Mutating a nanobody against a TrmB family regulator

The starting design is a 117-residue nanobody (VHH) with no reliably predicted position on its target, a TrmB family transcriptional regulator from Nitrososphaerota. All structures and binding effects here are computed, not measured.

Target sequence: MRPEVRRCLISEVCLTPEQADVYLLVNVEGRMDAAGMAARLGITSEDARRLADSLVNLGGFIEYDQTRYEAMHPRFTAVNMYRRACERRGVPFGRNKDVDNIGVELERPYEDARTNMASRGSR

Starting binder sequence: QLQLVESGGGLVQAGGSMRLSCAASGSVSDGFAGWHRQAPGKQRELVAAIIGEYTDYDDSVKGRFTISRDNTKNTVYLQMNSLKVEDTAVYYCARQKEVGGGQKYYWGQGTQVTVSS

The predicted pose of the binder on its target:
């Protein structure tokens, strides 16, 4: 994981460090439930669920089913969350190359994770 | 609660065209709207998205698919040209609506697109 991407998620997209870590985890490793996030991040399942729910609310994740979360493609989700941050800050939404780069850097890990999920038969 | 109705799916020959529509039962913002698809034995994948005036596409459909929005009809479209057998899937619309200071994503029930050779 590139530190630059994490930093931009915090500074430009206005995620907390904990939200950024959950966002990155699910983008890189694929669809996951709260227990899986908790195991990977060393946090409680309750905290993982709260963070994942907050990312659904911000436009970074979708609820895949009753227990699992999925990131939509990071080229879209990074921009969508950035747009919401602009609205909260009262600034015009426009093209931000640092935000676009989040999606560029995450695209390959995101696609690789989906390929691995497909090979395991996961839906 | 927002309801989404997809339409326009069906059977088409390879090389053909088809337009999908996603009508919302109530007002939605100019936020995220997108089309996903799920082929048999594969995961659901995002193929096209629109956020305000920003659009983007999965590489597999660039140049063939166009997403658009008609706010007067509260409807999002997916124009699919030069269809391939590999485009066969159930297509789902997802749309964003602000609820209680946050955002919620709503999903349609899907429309089948089948591309025959």
């Amino acid at each position: 994981m590139r530190p630059e991407v994490r930093r931009c998620l915090i500074s430009e997209v206005c995620l907390t460090p904990e939200q950024a870590d959950v966002y990155l985890l699910v983008n890189v490793e694929g669809r996951m439930d709260a227990a899986g996030m908790a195991a990977r991040l060393g946090i409680t399942s309750e905290d993982a669920r709260r963070l994942a729910d907050s990312l659904v609310n911000l436009g970074g994740f979708i609820e895949y089913d009753q227990t699992r979360y999925e990131a939509m493609h990071p080229r879209f989700t990074a921009v969508n969350m950035y747009r919401r941050a602009c609205e909260r800050r009262g600034v015009p939404f426009g093209r931000n190359k640092d935000v676009d780069n989040i999606g560029v850097e995450l695209e390959r890990p995101y696609e690789d994770a989906r390929t691995n999920m497909a090979s395991r038969g996961s839906r | 609660q927002l309801q989404l109705v997809e339409s326009g799916g069906g059977l088409v020959q390879a090389g053909g065209s088809m337009r999908l529509s996603c009508a919302a039962s109530g007002s939605v913002s100019d936020g995220f709207a997108g089309w996903h698809r799920q082929a048999p034995g594969k995961q659901r994948e995002l193929v096209a998205a629109i956020i305000g005036e920003y659009t983007d596409y999965d590489d597999s459909v660039k140049g063939r698919f166009t997403i658009s929005r008609d706010n007067t009809k509260n409807t999002v479209y997916l124009q699919m040209n030069s269809l391939k057998v590999e485009d066969t899937a159930v297509y789902y619309c997802a749309r964003q609506k602000e609820v209680g200071g946050g955002q919620k994503y709503y999903w349609g029930q899907g429309t089948q697109v089948t591309v025959s050779s």

Residues are numbered sequentially along each chain, not by an antibody scheme. Each round mutates the baseline, meaning the best design so far.

Round 1. True or false: with G31S/Y54S/D56F, the binder is predicted to bind the target less well than the starting design.

Result: True, it is predicted to bind less well. The mutations add a small polar side chain to CDR1, while CDR2 loses a ring at one position and trades an acid for a ring at another. Neither design has a dependable pose, so contacts cannot explain the loss.

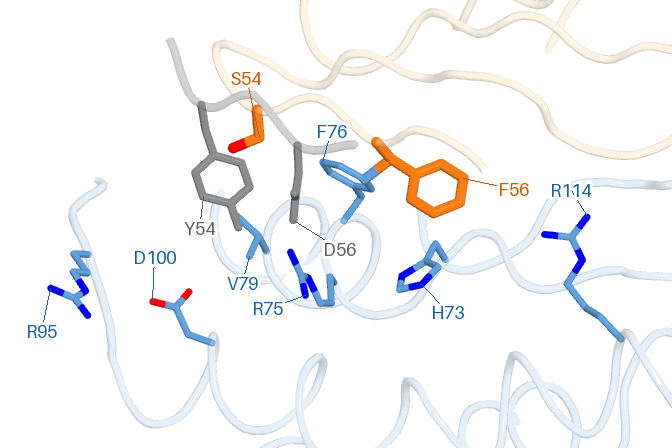
Y54S/D56F with target R75, F76, V79, R95 and D100; close-ups show old side chains gray, new ones orange and target residues blue. In every panel, a dashed line is a polar contact in that particular model; the text goes by what most predictions agree on, which may be fewer bonds.

Round 2. Is the Y54E variant modelled as a poorer binder than the baseline?

Result: Yes, a poorer binder in the model. Its placement is uncertain, but this lone CDR2 change suggests that binder position 54 prefers an aromatic ring to a flexible acid.

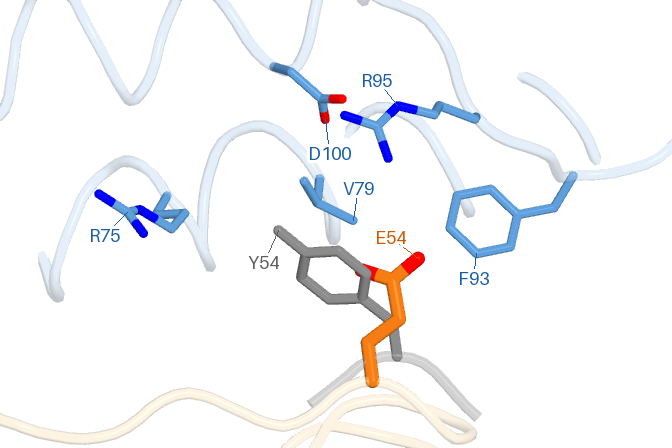
Y54E with target V79, F93, R95 and D100.

Round 3. Evaluate Y57K/Y105F: is the predicted binding better, worse or equivalent?

Result: About equivalent, so the baseline stays. CDR2 gains a positive charge and CDR3 loses a hydroxyl, with no clear binding arrangement emerging.

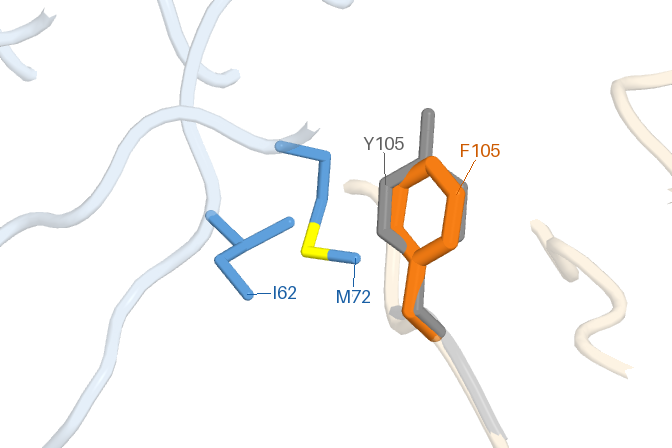
Y105F with target I62 and M72, the old binder overlaid on the new pose.

Round 4. Does the Y54W/D56E/Y105L variant retain less predicted affinity than the baseline?

Result: No, it is expected to retain about the same, and is not kept. It does adopt a definite pose. In CDR2, W54 lies against target V79, R95 and D100, while binder E56 forms a salt bridge with target R75 and touches F76. In CDR3, L105 meets target I62. Both CDR2 changes preserve side-chain character, aromatic and acidic, which may be why they are tolerated.

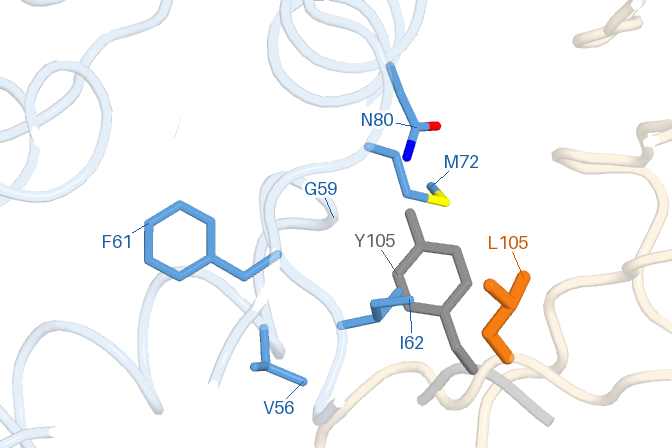
Y105L with target G59, I62, M72 and N80.

Round 5. True or false: with G31S/Y54G/D56I, modelled binding falls short of the baseline's.

Result: True, modelled binding is weaker. Alongside the serine in CDR1, CDR2 loses both a ring and a charge. With no trustworthy pose, the cause remains open.

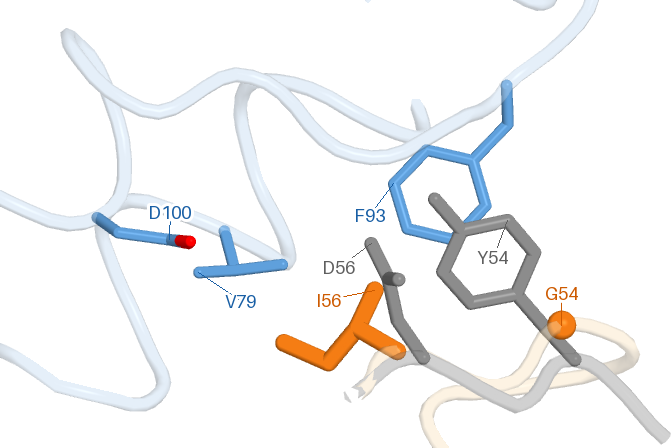
Y54G/D56I with target V79, F93 and D100, the old binder overlaid on the new pose.

Round 6. Is the I51L variant expected to be a poorer binder than the baseline?

Result: No, it is predicted to be roughly equivalent, and the binder keeps I51. The CDR2 leucine settles against F76, V79, N80 and R83 on a helical stretch of the target, a partly nonpolar surface that plausibly accepts either isomer.

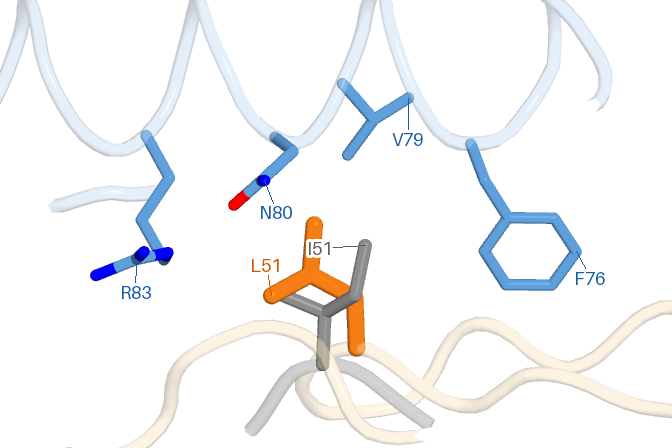
I51L with target F76, V79, N80 and R83.

Round 7. Evaluate F32Y/Q103N: a better, worse or equivalent binder in the model?

Result: A better predicted binder, and the new baseline. The nanobody now has a defined pose, with Y32 of CDR1 against target F76 and N103 of CDR3 against target G59 and R84. The added hydroxyl, the shorter amide or both could be responsible.

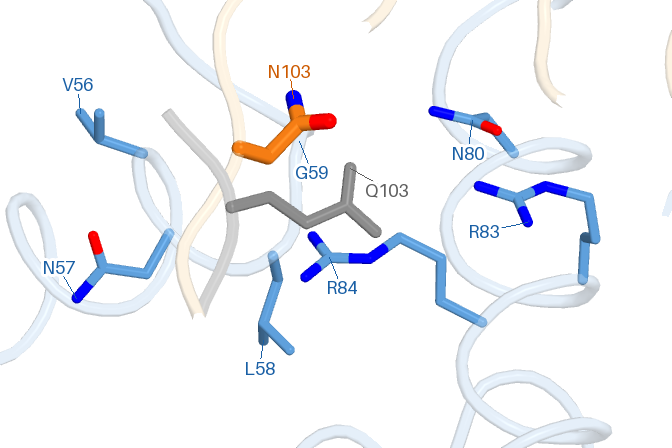
Q103N with target N57, G59 and R84.

Round 8. Does the Y54N/D56Q/G102S variant retain less computed affinity than the baseline?

Result: Yes, far less. In the baseline, binder Y54 rests on target V79, F93 and R95 and hydrogen-bonds to D100, while binder D56 pairs with target R75. G102 in CDR3 only grazes target N57 and R84. The variant has no settled pose, perhaps because a small amide cannot cover the tyrosine's patch, though the other mutations may contribute.

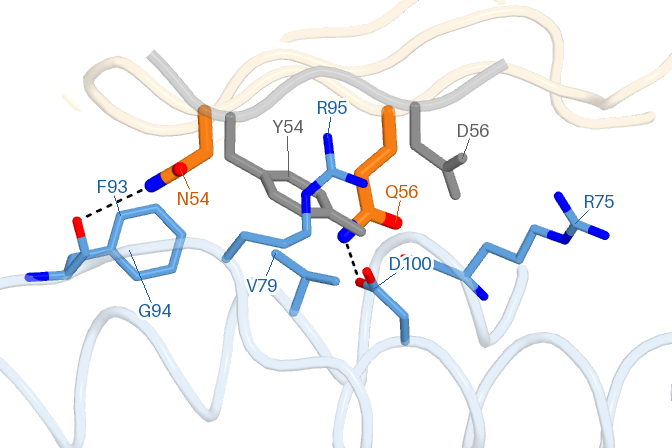
Y54N/D56Q with target R75, V79, F93, R95 and D100.

Round 9. True or false: with I51E, the binder is expected to bind less well than the baseline.

Result: True, predicted binding is far weaker. Binder I51 sits among target V79, N80, R83 and F93, and with glutamate the pose becomes uncertain. Burying a charge beside valine and phenylalanine probably costs more than the nearby arginine repays.

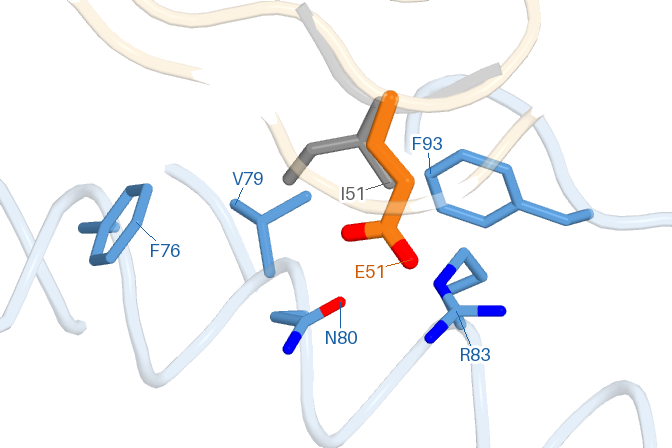
I51E overlaid on the earlier pose, with target V79, N80, R83 and F93.

Round 10. Is the G34I/Y54E variant a poorer predicted binder than the baseline?

Result: Yes, a much poorer one, with no reliable placement. Glutamate at binder position 54 would remove the ring from target V79 and F93 and bring like charge toward D100, consistent with round 2. G34 in CDR1 has no consistent target contact, and the effect of enlarging it cannot be separated.

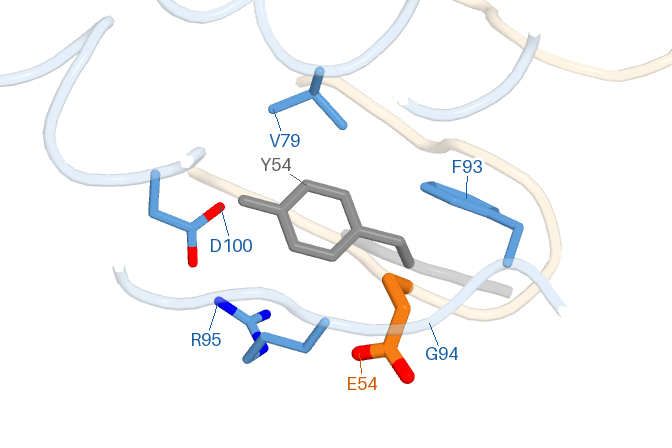
Y54E overlaid on the earlier pose, with target V79, F93, R95 and D100.

Round 11. Evaluate Y54F/D56H: is computed binding better, worse or equivalent?

Result: Far worse, and the pose is no longer clear. Phenylalanine keeps the ring but lacks the hydroxyl that can bond to target D100, while mostly neutral histidine is unlikely to replace the salt bridge to target R75. Either loss could matter.

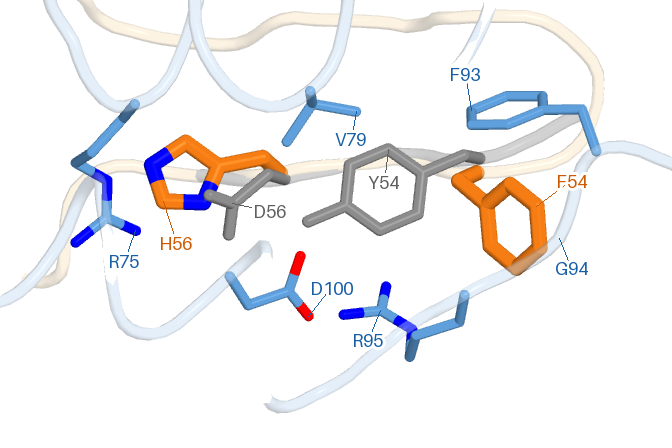
Y54F/D56H overlaid on the earlier pose, with target R75, F93 and D100.

Round 12. Does the E98R/Y105M variant retain less modelled affinity than the baseline?

Result: Yes, much less, with no dependable pose. In the baseline's CDR3, E98 forms salt bridges with target R83 and R84, despite lying near target E87. Binder Y105 contacts target I62, M72 and F76 and hydrogen-bonds to N80 and the G59 backbone. Arginine would likely repel the target's arginines, and methionine offers neither ring nor hydroxyl.

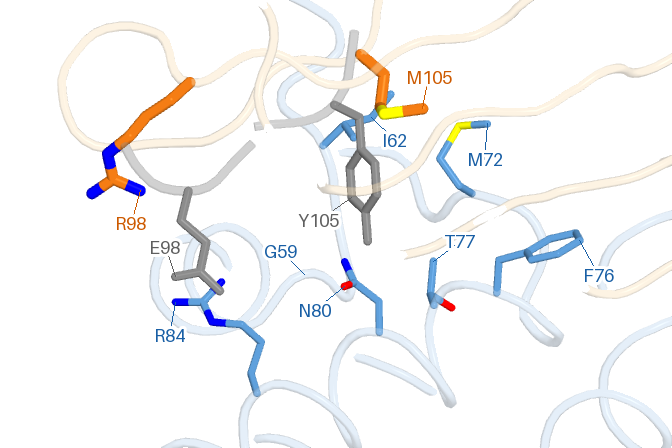
E98R/Y105M with target G59, M72, F76, N80 and R84.

Round 13. True or false: with N103A, predicted binding falls below the baseline's.

Result: False; it is predicted to bind better and becomes the baseline. Binder N103 leans on target G59 and R84, whereas alanine keeps the R84 contact and makes a backbone-to-backbone hydrogen bond with target N57. Binder G101 also gains a backbone bond to target R84, and framework L46 reaches target F76. The smaller side chain may let CDR3 sit closer.

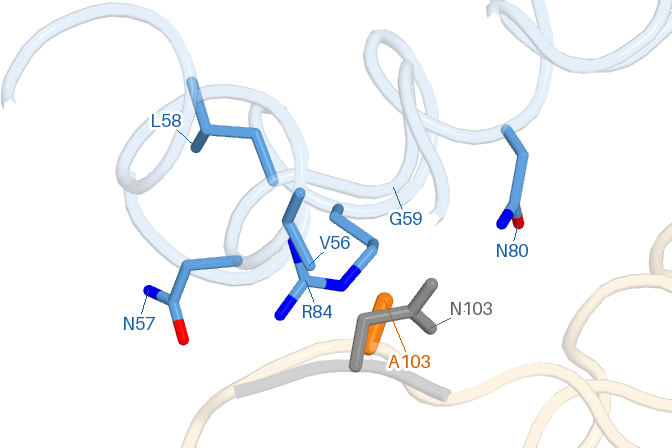
N103A with target N57, G59 and R84.

Round 14. Is the Y54I/G102I/A103N variant computed to be a poorer binder than the baseline?

Result: Yes, far poorer, and its position is unresolved. It removes the tyrosine that bonds to target D100, reverses the previous gain, and puts a branched side chain where CDR3 skims target N57 and R84. All three could plausibly hurt.

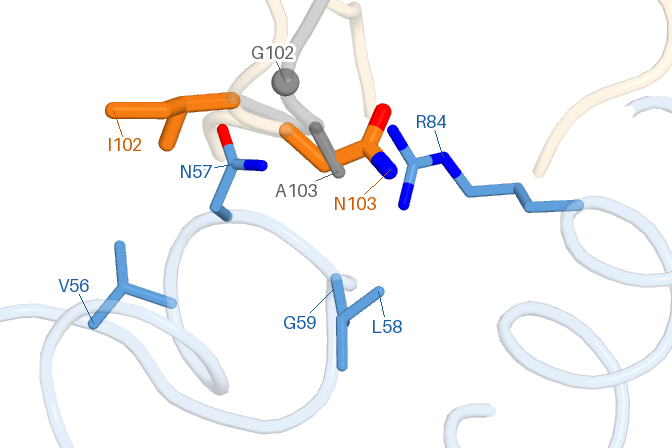
G102I/A103N overlaid on the earlier pose, with target N57, G59 and R84.

Round 15. Evaluate Y32H/Y54F/G101H: a better, worse or equivalent predicted binder?

Result: A far worse one, although the pose stays defined. Binder position 32 trades target F76 for hydrogen bonds to N80 and R83, and binder A49 picks up target F76. Binder F54 stays on target F93 and R95 but loses V79 and the D100 bond. Binder H101 only brushes target R84, without glycine's backbone bond, and binder E98 loses its bridge to target R83. The new contacts apparently cannot offset these losses.

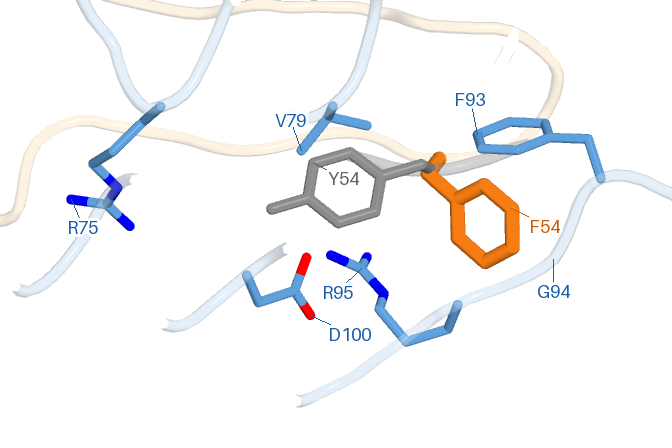
Y54F with target V79, F93, G94, R95 and D100.

Round 16. Does the I51M/D56N/Q96E variant retain less predicted affinity than the baseline?

Result: No, it is predicted to hold far more, and all three mutations carry forward. In CDR3, Q96 hydrogen-bonds to target N80 and R83; glutamate keeps the N80 bond and forms salt bridges with R83 and R84, as binder E98 releases target R83. Binder M51 covers target F76, V79, N80 and F93 as isoleucine does, but leaves R83.

Binder N56 holds target R75 by a hydrogen bond instead of a salt bridge. That arginine now pairs with binder D58, bonds to the backbone of binder L46, and is no longer close to the positive binder K62. Better charge matching is a likely explanation, but no single mutation can take the credit.

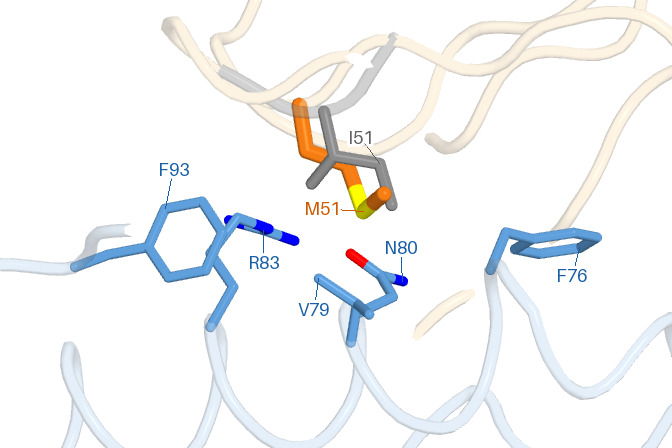
I51M with target F76, V79, N80, R83 and F93.

Round 17. True or false: with Y54L/D58G/G101I, the binder is modelled as binding less well than the baseline.

Result: True, far less well, and no firm pose remains. Leucine cannot reproduce the tyrosine's bond to target D100, glycine cannot form the salt bridge to target R75, and isoleucine may distort the CDR3 backbone that bonds to target R84.

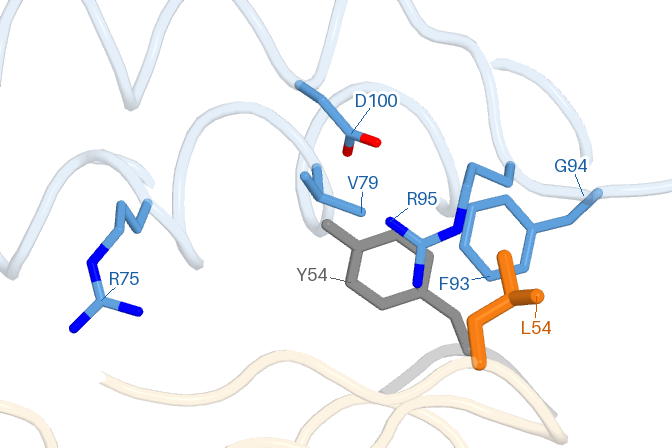
Y54L overlaid on the earlier pose, with target V79, F93, R95 and D100.

Round 18. Is the Y57A variant predicted to be a poorer binder than the baseline?

Result: Yes, a poorer one. Y57 in CDR2 makes a backbone hydrogen bond to target R75, which alanine scarcely reaches. Binder L46 and D58 also lose their hold on that arginine. The tyrosine side chain may support the local shape that these contacts need.

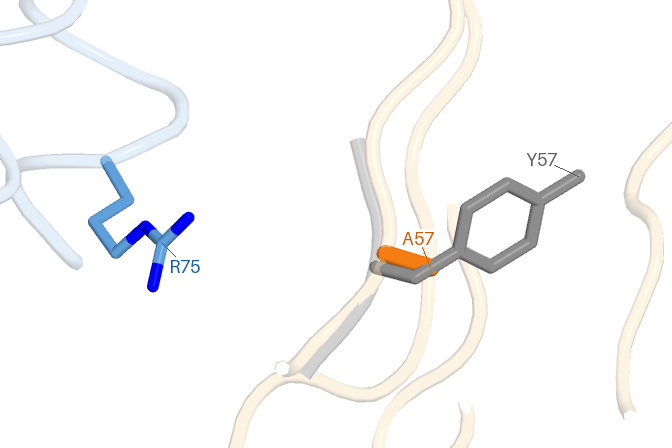
Y57A with target R75.

Round 19. Evaluate G31E: is the expected binding better, worse or equivalent?

Result: Far worse. G31 in CDR1 hardly meets target R83, and glutamate lies against it without forming a salt bridge. Binder A49 gains contact with target F76, but binder H36 loses it, and target R75 loses its bonds to binder L46 and D58. The added bulk may shift the whole nanobody.

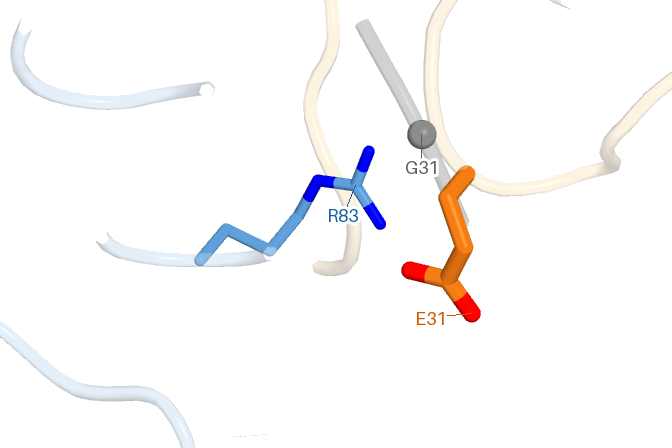
G31E with target R83.

The best design overall comes from round 16. It carries F32Y/I51M/D56N/Q96E/Q103A, has a confidently modelled interface, and is predicted to bind far better than the start.

Final binder sequence: QLQLVESGGGLVQAGGSMRLSCAASGSVSDGYAGWHRQAPGKQRELVAAIMGEYTNYDDSVKGRFTISRDNTKNTVYLQMNSLKVEDTAVYYCAREKEVGGGAKYYWGQGTQVTVSS

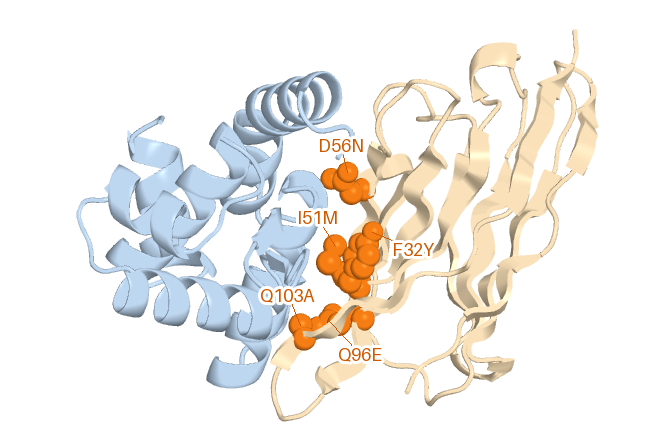
The final complex, with the target pale blue, the binder pale orange and side chains changed from the start as orange spheres.

The predictions favor a binder that covers the target's nonpolar patch at F76, V79 and F93 and supplies partners for the surrounding arginines. On the binder, that means a hydrophobic residue at 51 and tyrosines at 54 and 105, which combine ring packing with hydrogen bonds, supported by Y32 and framework H36, L46 and W107. Binder acids at 96 and 98 meet target R83 and R84, while binder N56, D58 and the backbones of L46 and Y57 hold target R75. Small residues at binder positions 101 to 103 appear to suit backbone bonding to target N57 and R84.

In single mutations to the binder, the predictions disfavor glutamate at 31, 51 or 54 and alanine at 57, and prefer alanine to asparagine at 103. Combined mutations also argue, less directly, against removing the Y54 hydroxyl, placing a positive charge at 98, or adding bulk at 101 and 102.